# Designing a nanobody against a glyoxalase-like domain protein

The target is a glyoxalase-like domain protein from Alphaproteobacteria.

Target sequence: METPKTPLVKTLMSKSFQCSAVYPTLAVPNVLDTCNWYVDHLGFTIRFVWGEPPTHGAVLLDKACVHFWQGEPQLGANWLYFDVNDLDVVYARATTSRVNITRAPETYPWGMREFNAVDLNGYNIRFGQHMGSDG

Starting nanobody, numbered sequentially along the chain: QVQLQESGGGLVQAGGSLRLSCAASGSTFDIVIMGWYRQAPGKEREFVAGIPEGGFPSYADSVKGRFTISRDNDTVYLQMNSLKPEDTAVYYCAAETPGIVTSRLDMEYWGQGTQVTVSS

The two are predicted to dock like this:
Amino acid sequence: METPKTPLVKTLMSKSFQCSAVYPTLAVPNVLDTCNWYVDHLGFTIRFVWGEPPTHGAVLLDKACVHFWQGEPQLGANWLYFDVNDLDVVYARATTSRVNITRAPETYPWGMREFNAVDLNGYNIRFGQHMGSDG
Amino acid sequence: QVQLQESGGGLVQAGGSLRLSCAASGSTFDIVIMGWYRQAPGKEREFVAGIPEGGFPSYADSVKGRFTISRDNDTVYLQMNSLKPEDTAVYYCAAETPGIVTSRLDMEYWGQGTQVTVSS
């Protein structure tokens, strides 16, 4: 006996606005120290530091922008994922800078090569590269 | 590079309101912070309000609750309500572009200033 088909309703609508960015914001004990850590260890650049003493800041790696707000770190199972075009270059910089690597680079069956690290304040960060199919 | 042009200053009686505007023009860079400063006769320039990209406005204690900073792209506004004679000053617009780190909020670009005079 066949079950009744549930109609598939698919609405294809253009949205009426543009979203230009999302800024993950991490609570950190020291905004300037955190910004400098990302610059010195992972090759980010400072986008801005605001406040006296600093209460808000941001770092940039190409189009990826991470914000920091002064406060107690909110640590958990979540992570920032950075999609990069050459993981081994990022990994070499991270190891040269003695970043805490929690999982060494590995290429997975679903086609991603990834490594995991922890930042100055204990936040999980992950870098990944799409590996092309050979075939 | 960046040019900043303030407008909206003038003479107002105590208790009144003014709205200042500042338009940025020039190069194609990103402005990451805009703010307002003021300088009264015989005093040093002081911070009034600032707003970083993606962040919350900050205010000097002397204006908190009376002034509101807002930003629309490369234009920043300062809504000044409940004005007092002590608010009399030249008000300057200021801006920062990426790559500048300052712990004292020293700004990279400045406007020419607009006079605000509050009479009793």
């Amino acid at each position: 006996m066949e079950t009744p088909k549930t109609p598939l309703v698919k609405t294809l609508m253009s949205k009426s606005f543009q979203c230009s960015a999302v800024y993950p914001t991490l609570a950190v004990p020291n905004v300037l120290d955190t910004c400098n850590w990302y610059v010195d260890h992972l090759g980010f650049t400072i986008r801005f530091v605001w406040g006296e003493p600093p209460t808000h800041g941001a770092v940039l790696l190409d189009k990826a922008c991470v914000h920091f707000w002064q406060g107690e770190p909110q640590l958990g199972a979540n992570w920032l994922y950075f999609d990069v075009n050459d993981l081994d270059v990022v990994y070499a910089r991270a190891t040269t800078s003695r970043v805490n690597i929690t999982r060494a680079p590995e290429t997975y069956p679903w086609g991603m090569r990834e490594f995991n690290a922890v930042d100055l304040n204990g936040y999980n960060i992950r870098f990944g590269q799409h590996m092309g199919s050979d075939g | 590079q960046v040019q900043l042009q303030e407008s909206g200053g003038g003479l107002v009686q105590a208790g009144g309101s003014l709205r200042l505007s500042c338009a940025a023009s020039g190069s194609t860079f990103d402005i990451v912070i805009m703010g307002w400063y003021r300088q009264a006769p015989g005093k040093e320039r002081e911070f009034v309000a600032g707003i970083p990209e993606g962040g919350f406005p900050s205010y000097a204690d002397s204006v908190k609750g009376r002034f509101t900073i807002s930003r629309d792209n490369d234009t920043v506004y300062l809504q000044m309500n409940s004005l007092k004679p002590e608010d009399t000053a030249v008000y300057y617009c200021a801006a920062e572009t990426p790559g500048i780190v300052t712990s004292r909020l020293d700004m990279e670009y400045w406007g020419q200033g607009t006079q605000v005079t509050v009479s009793s």

All structures and binding outcomes described here come from computation, not from measurement.

## The CDR loops around target R47, F48 and W50

Step 1 makes two replacements in the starting nanobody, V32E in CDR1 and S58F in CDR2. The calculation strongly disfavors the pair. Binder V32 originally rests against target R47 and F48, while binder S58 hydrogen-bonds to target W50. The variant has no reliable placement. Burying a charge or losing the serine hydroxyl could each be responsible.

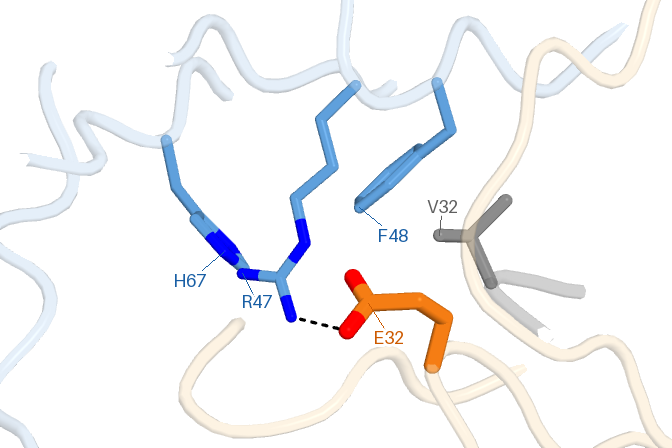
V32E beside target R47, F48 and H67, with the old side chain gray, the new one orange and the target residues blue. The close-ups each come from a single predicted structure, whose polar contacts are dashed; a bond that most other predictions lack is treated as absent in the text.

Step 2 tries I51Q and P52L in CDR2 with G99Y in CDR3, a set predicted to destabilize the complex severely. Binder P52 lies against target F48 and W50, binder G99 grazes target I46 and R47, and binder I51 has no lasting contact. No convincing complex emerges, possibly because leucine and tyrosine need more room than these sites offer.

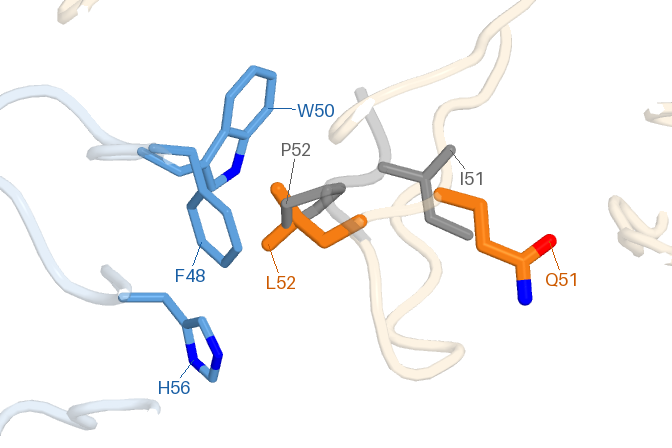
P52L and I51Q, shown with target F48, W50 and H56.

Step 3 pairs I51T with P98I in CDR3 and is predicted to diminish binding. It removes a proline that touches target R47, and the new binding geometry is uncertain. Proline may help shape the loop, though its effect cannot be separated from that of I51T. The starting nanobody remains the current lead.

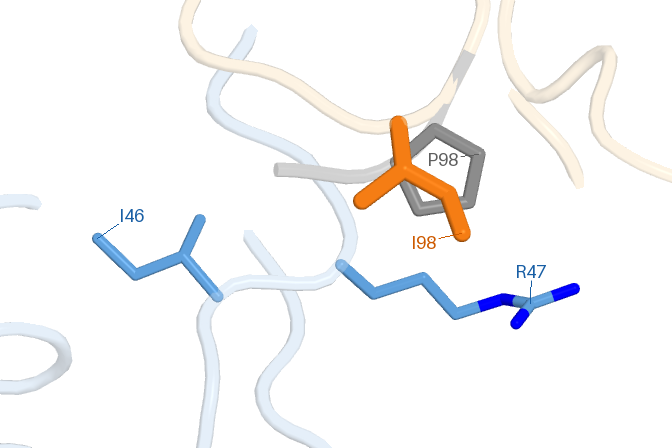
P98I next to target I46 and R47.

## CDR3 and CDR2 along target residues 46 to 56

Step 4 introduces R104F in CDR3, which is predicted to stabilize the complex. The arginine contacts target E52 through packing and a backbone hydrogen bond, whereas the phenylalanine spreads across target W50, G51 and E52. Binder G99 and V101 also gain backbone hydrogen bonds to the backbone of target V49, and V101 settles against target W50. The flat ring appears to help seat CDR3 along the edge of the target's strand. This variant becomes the current lead.

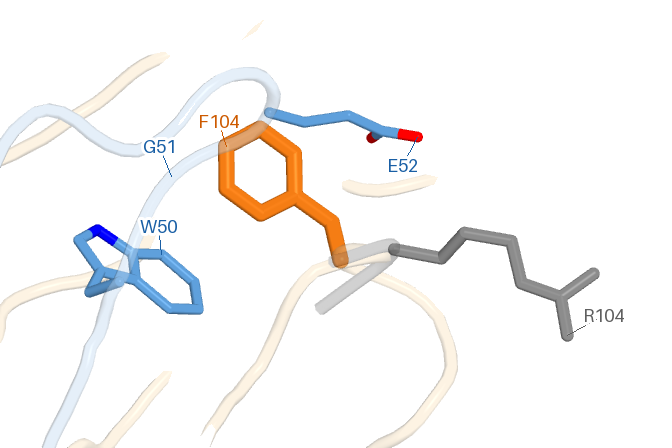
R104F with target W50, G51 and E52, the old binder overlaid on the new pose.

Step 5 adds E53L, G99Y and I100M. Predicted binding diminishes sharply. In the current lead, binder E53 forms a salt bridge with target R47, binder G99 pairs with the backbone of target R47 and V49, and binder I100 touches target I46 and V49. The variant cannot be placed with confidence. Leucine cannot keep the salt bridge, and tyrosine may obstruct the backbone pairing.

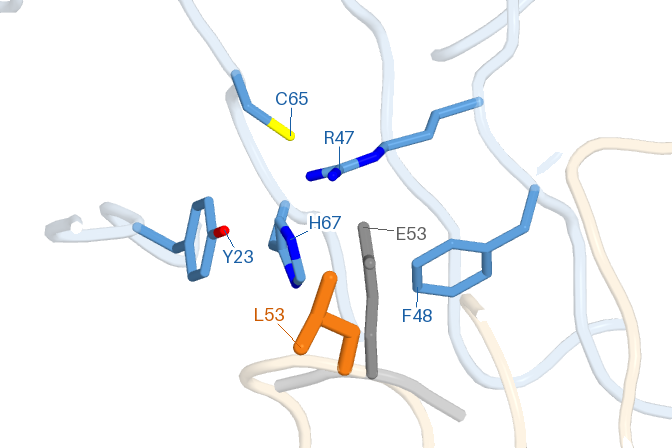
E53L among target Y23, R47, F48, C65 and H67.

Step 6 combines G55S and S58N in CDR2, and the calculation favors them. Binder S55 rests on target H56, which the glycine only brushes, and binder N58 retains the hydrogen bond to target W50. Binder E53 shifts its packing from target R47 and F48 to Y23. The small polar side chains may fit this edge more closely, but neither can take sole credit. Both join R104F in the current lead.

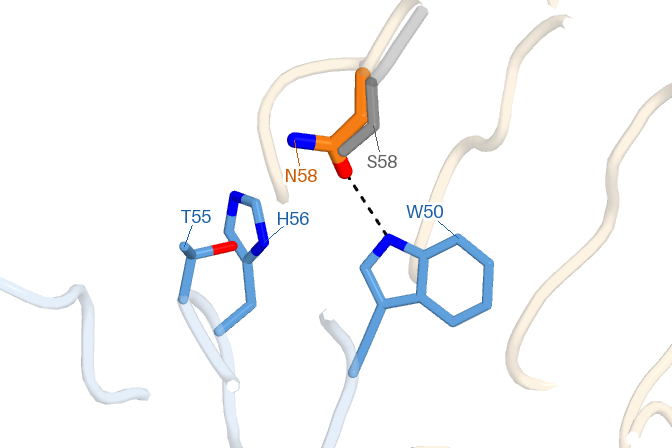
S58N near target W50, T55 and H56.

## The aromatic patch and the strand edge

Step 7 tests I33K in CDR1 with I100L in CDR3. Together they are predicted to destabilize the complex greatly. Binder I33 normally covers target F48 and W50, and binder I100 leans on target V49. The variant finds no dependable binding mode. One plausible cost is stripping water from a charged lysine in a hydrophobic site.

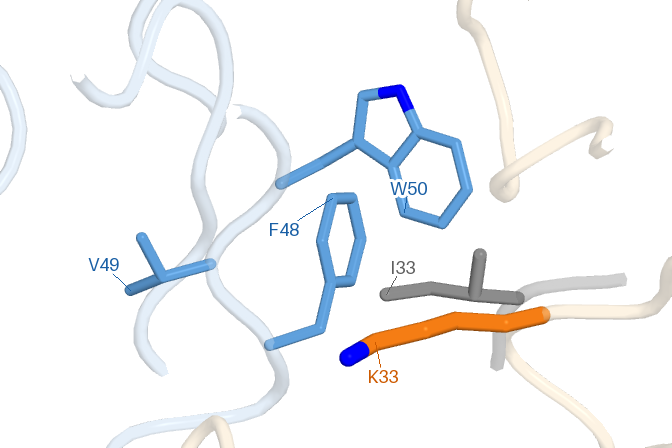
I33K facing target F48, V49 and W50.

Step 8 brings in P52T, N58D and G99P, a combination the calculation heavily disfavors. Binder T52 keeps the contact with target F48 and W50 and adds a hydrogen bond to target H56, but binder D58 loses the bond to W50. Proline has no backbone NH to donate, and the pairing of binder position 99 with target R47 and V49 disappears. Binder I100 and V101 also release V49, and binder S55 leaves H56. These losses seem to outweigh the new bond.

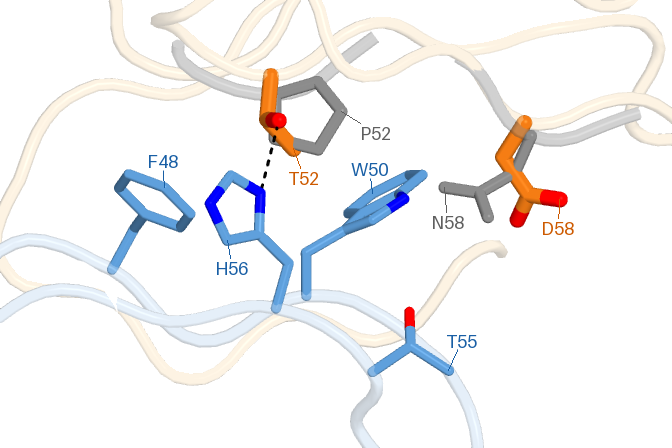
P52T and N58D with target F48, W50, T55 and H56.

In step 9, I33W and P52W are predicted to diminish binding drastically. Both original binder residues sit directly on target F48 and W50, and the variant has no trustworthy pose. Aromatic rings can pack well together, but this patch probably lacks space for two added tryptophans.

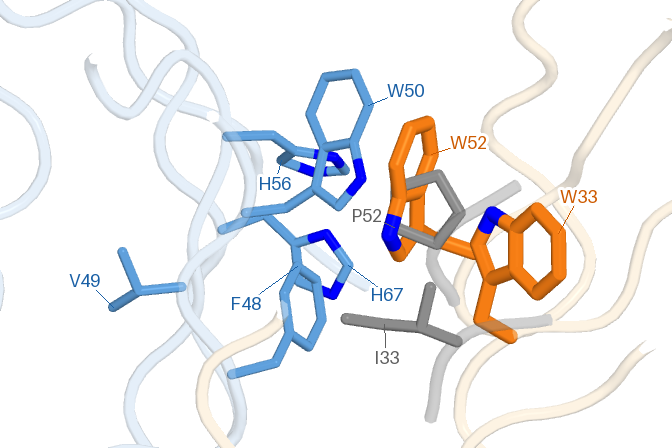
P52W and I33W around target F48, V49, W50, H56 and H67.

Step 10 makes V32Q and I100T, which are strongly disfavored by the calculation. More polar side chains replace the hydrocarbon that meets target R47 and F48 at binder position 32, and target V49 at binder position 100. No clear bound arrangement results, consistent with a need for nonpolar packing at one or both sites.

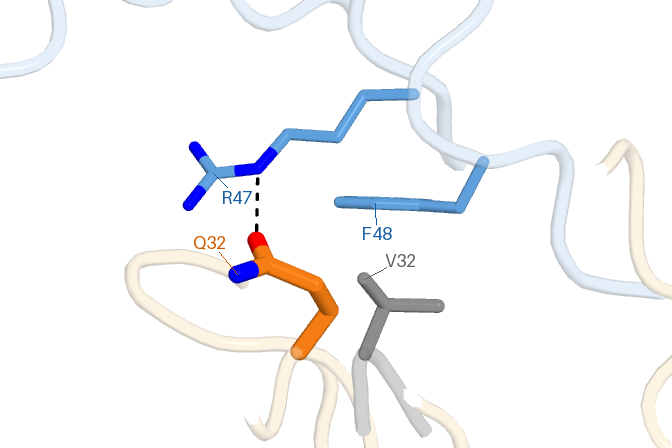
V32Q beside target R47 and F48.

Step 11 combines G54L, G99Y and T102I. The prediction is a much less stable complex. Binder G54 skims target Y23 and H67, binder T102 touches target P54, and binder G99 pairs with the target strand. The new contacts cannot be determined, but crowding where either glycine stood is a reasonable suspicion.

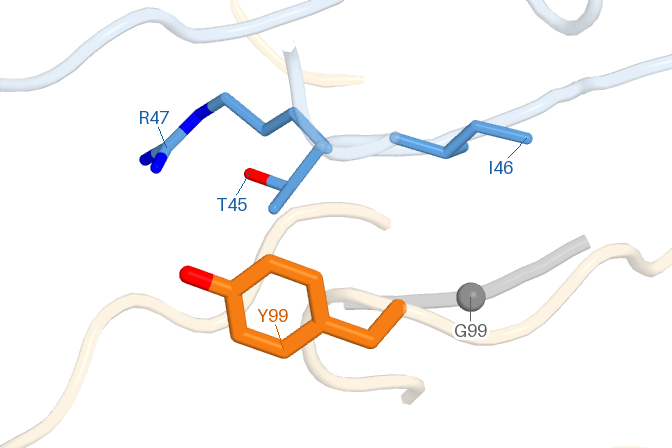
G99Y alongside target T45, I46 and R47.

## The interface rim and neighboring contacts

Step 12 makes the single CDR1 replacement F29D, which is predicted to diminish binding. Neither residue touches the target consistently. Even so, binder G99, I100 and V101 lose their interactions with target V49, while binder E53 regains packing against target R47 and F48. The effect looks indirect, perhaps passed on through loop shape.

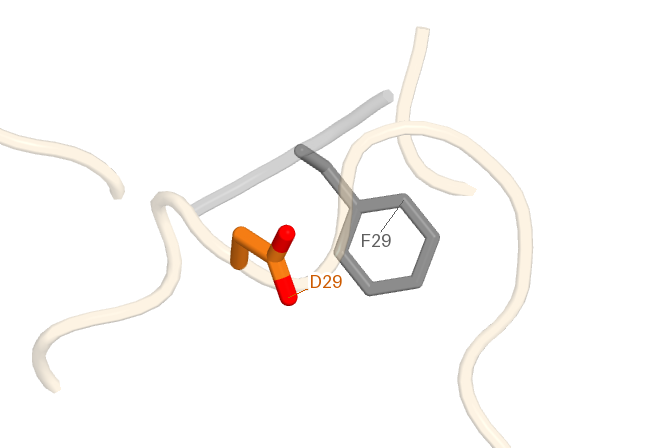
F29D with the old binder overlaid on the new pose, and no target residue near enough to draw.

Step 13 tries P52E, F56G and S103G, and the calculation disfavors them by a wide margin. Binder P52 meets target F48 and W50, binder F56 meets target W69, and binder S103 only brushes target E52. The variant's position on the target is unresolved. A charge against the aromatic patch, a missing ring and looser loops could all contribute.

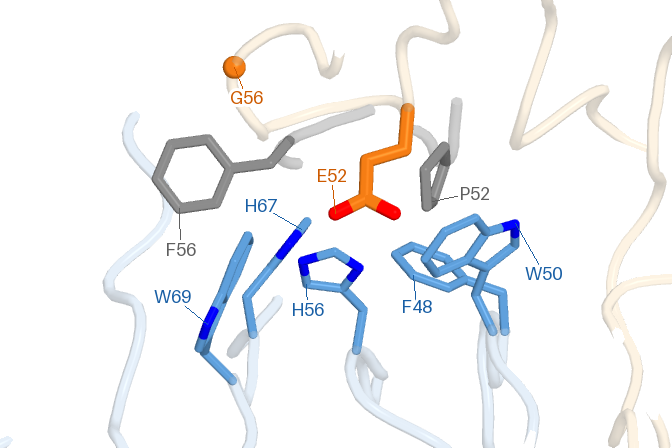
Binder P52E and F56G with target F48, W50, H56, H67 and W69.

Step 14, M107L in CDR3, is predicted to destabilize the complex. Methionine lightly touches target W50, while leucine makes no persistent contact. Binder E53 and P98 gain packing around target R47, but binder G99, I100 and V101 let go of target V49. The branched side chain may support CDR3 less well than flexible methionine does.

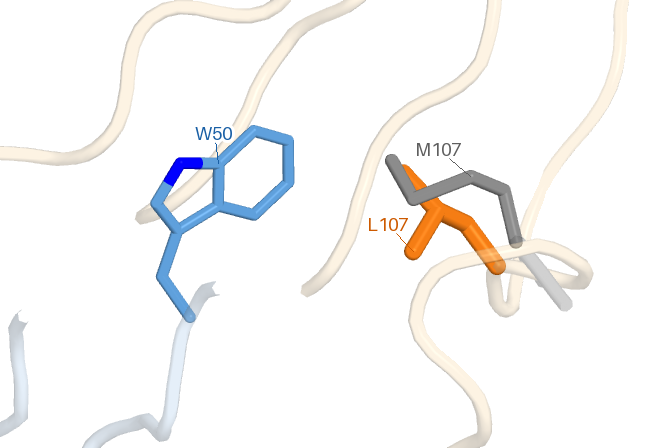
M107L near target W50.

## CDR1 and the first residues of CDR3

Step 15 tests I33L alone. Predicted binding diminishes greatly. Leucine contacts target F48 and W50 as isoleucine does, and binder E53 gains packing against target R47, F48 and H67. However, binder G99, I100 and V101 again lose their hold on target V49. Side-chain shape seems to matter here as well as hydrophobicity, since merely moving a branch disturbs the modelled strand pairing.

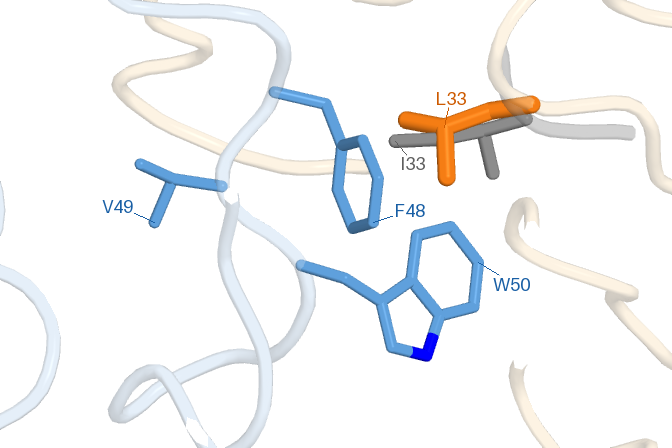
I33L beside target F48, V49 and W50.

Step 16 couples I33L with G99F and is predicted to destabilize the complex severely. The replacements affect both the packing over target F48 and W50 and the pairing with target R47 and V49. Unlike I33L alone, the pair yields no credible pose, which suggests that a ring at binder position 99 adds a further obstacle.

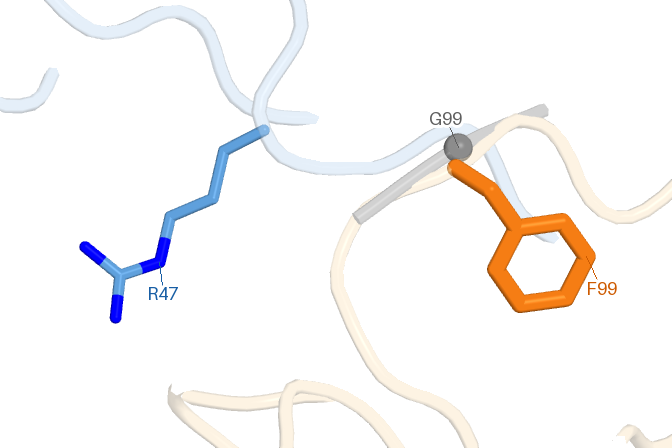
G99F next to target R47.

Step 17 combines F29D with E96Q and T97K in CDR3. The set is predicted to boost binding and becomes the current lead. None of these positions contacts the target steadily before or after, so the contacts do not explain the gain. Because F29D alone is disfavored, one or both CDR3 replacements probably offset or alter its effect.

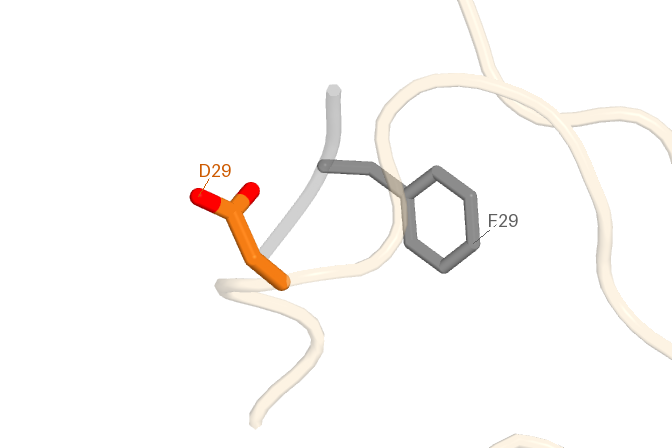
F29D, with the old binder superimposed on the new pose and no target residue within drawing range.

Step 18 introduces V32S, which the calculation strongly disfavors. Valine fits against target R47 and F48, whereas serine hardly reaches them. Binder G99 loses its backbone bond to R47, and binder S55 and M107 lose their packing against target H56 and W50, respectively. New contacts from binder E53 to target R47 and from binder S103 to target E52 do not compensate. Valine's nonpolar bulk appears to help hold the wider interface in place.

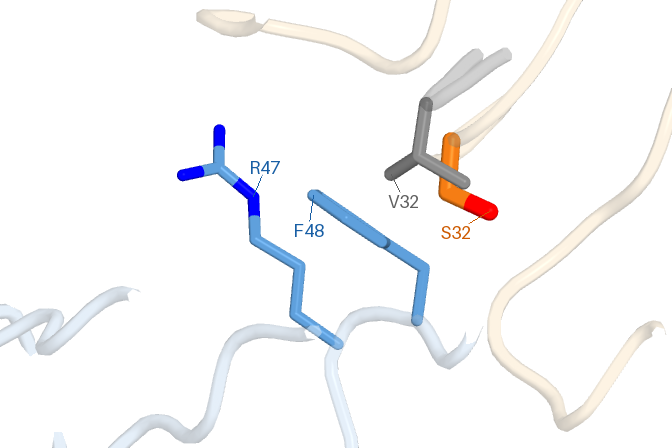
V32S with target R47 and F48.

## The whole interface

The best design is the one from step 17, carrying F29D, G55S, S58N, E96Q, T97K and R104F. The calculation favors it far above the starting nanobody and models its interface with confidence.

Final sequence: QVQLQESGGGLVQAGGSLRLSCAASGSTDDIVIMGWYRQAPGKEREFVAGIPEGSFPNYADSVKGRFTISRDNDTVYLQMNSLKPEDTAVYYCAAQKPGIVTSFLDMEYWGQGTQVTVSS

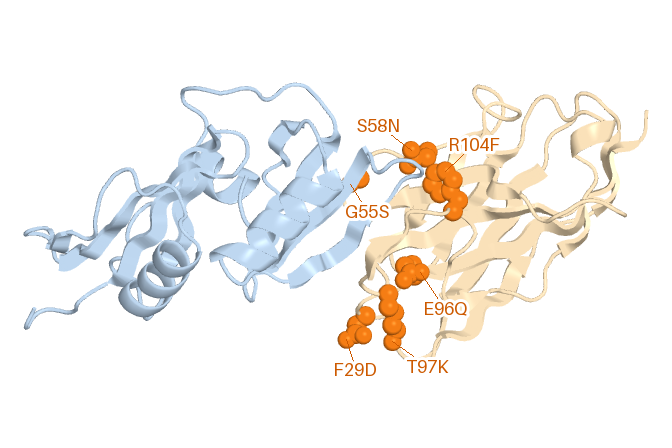
The final complex, with the target pale blue, the binder pale orange and side chains that differ from the start as orange spheres.

The predictions favor a binder that covers target F48 and W50 with closely fitted nonpolar side chains. Compact V32, I33 and P52 do this, while binder F47, V101 and M107 also surround W50. Phenylalanine at binder position 104 extends the cover to target G51 and E52, and is the only replacement favored on its own.

They also favor a CDR3 that pairs with the target's backbone, binder G99 with target R47 and V49, and binder V101 with target V49 and G51. Binder I100 adds hydrophobic support against V49. At the edges, the favored design uses polar residues: binder E53 for a salt bridge to target R47, binder S55 against target H56, and binder N58 for a hydrogen bond to target W50.

The calculations argue against polar residues at binder position 32, a change of shape at 33, and replacements that loosen CDR3 from target V49, even from a distance. Every variant that replaces binder P52 or G99 is also strongly disfavored, although those replacements always come in combination with others.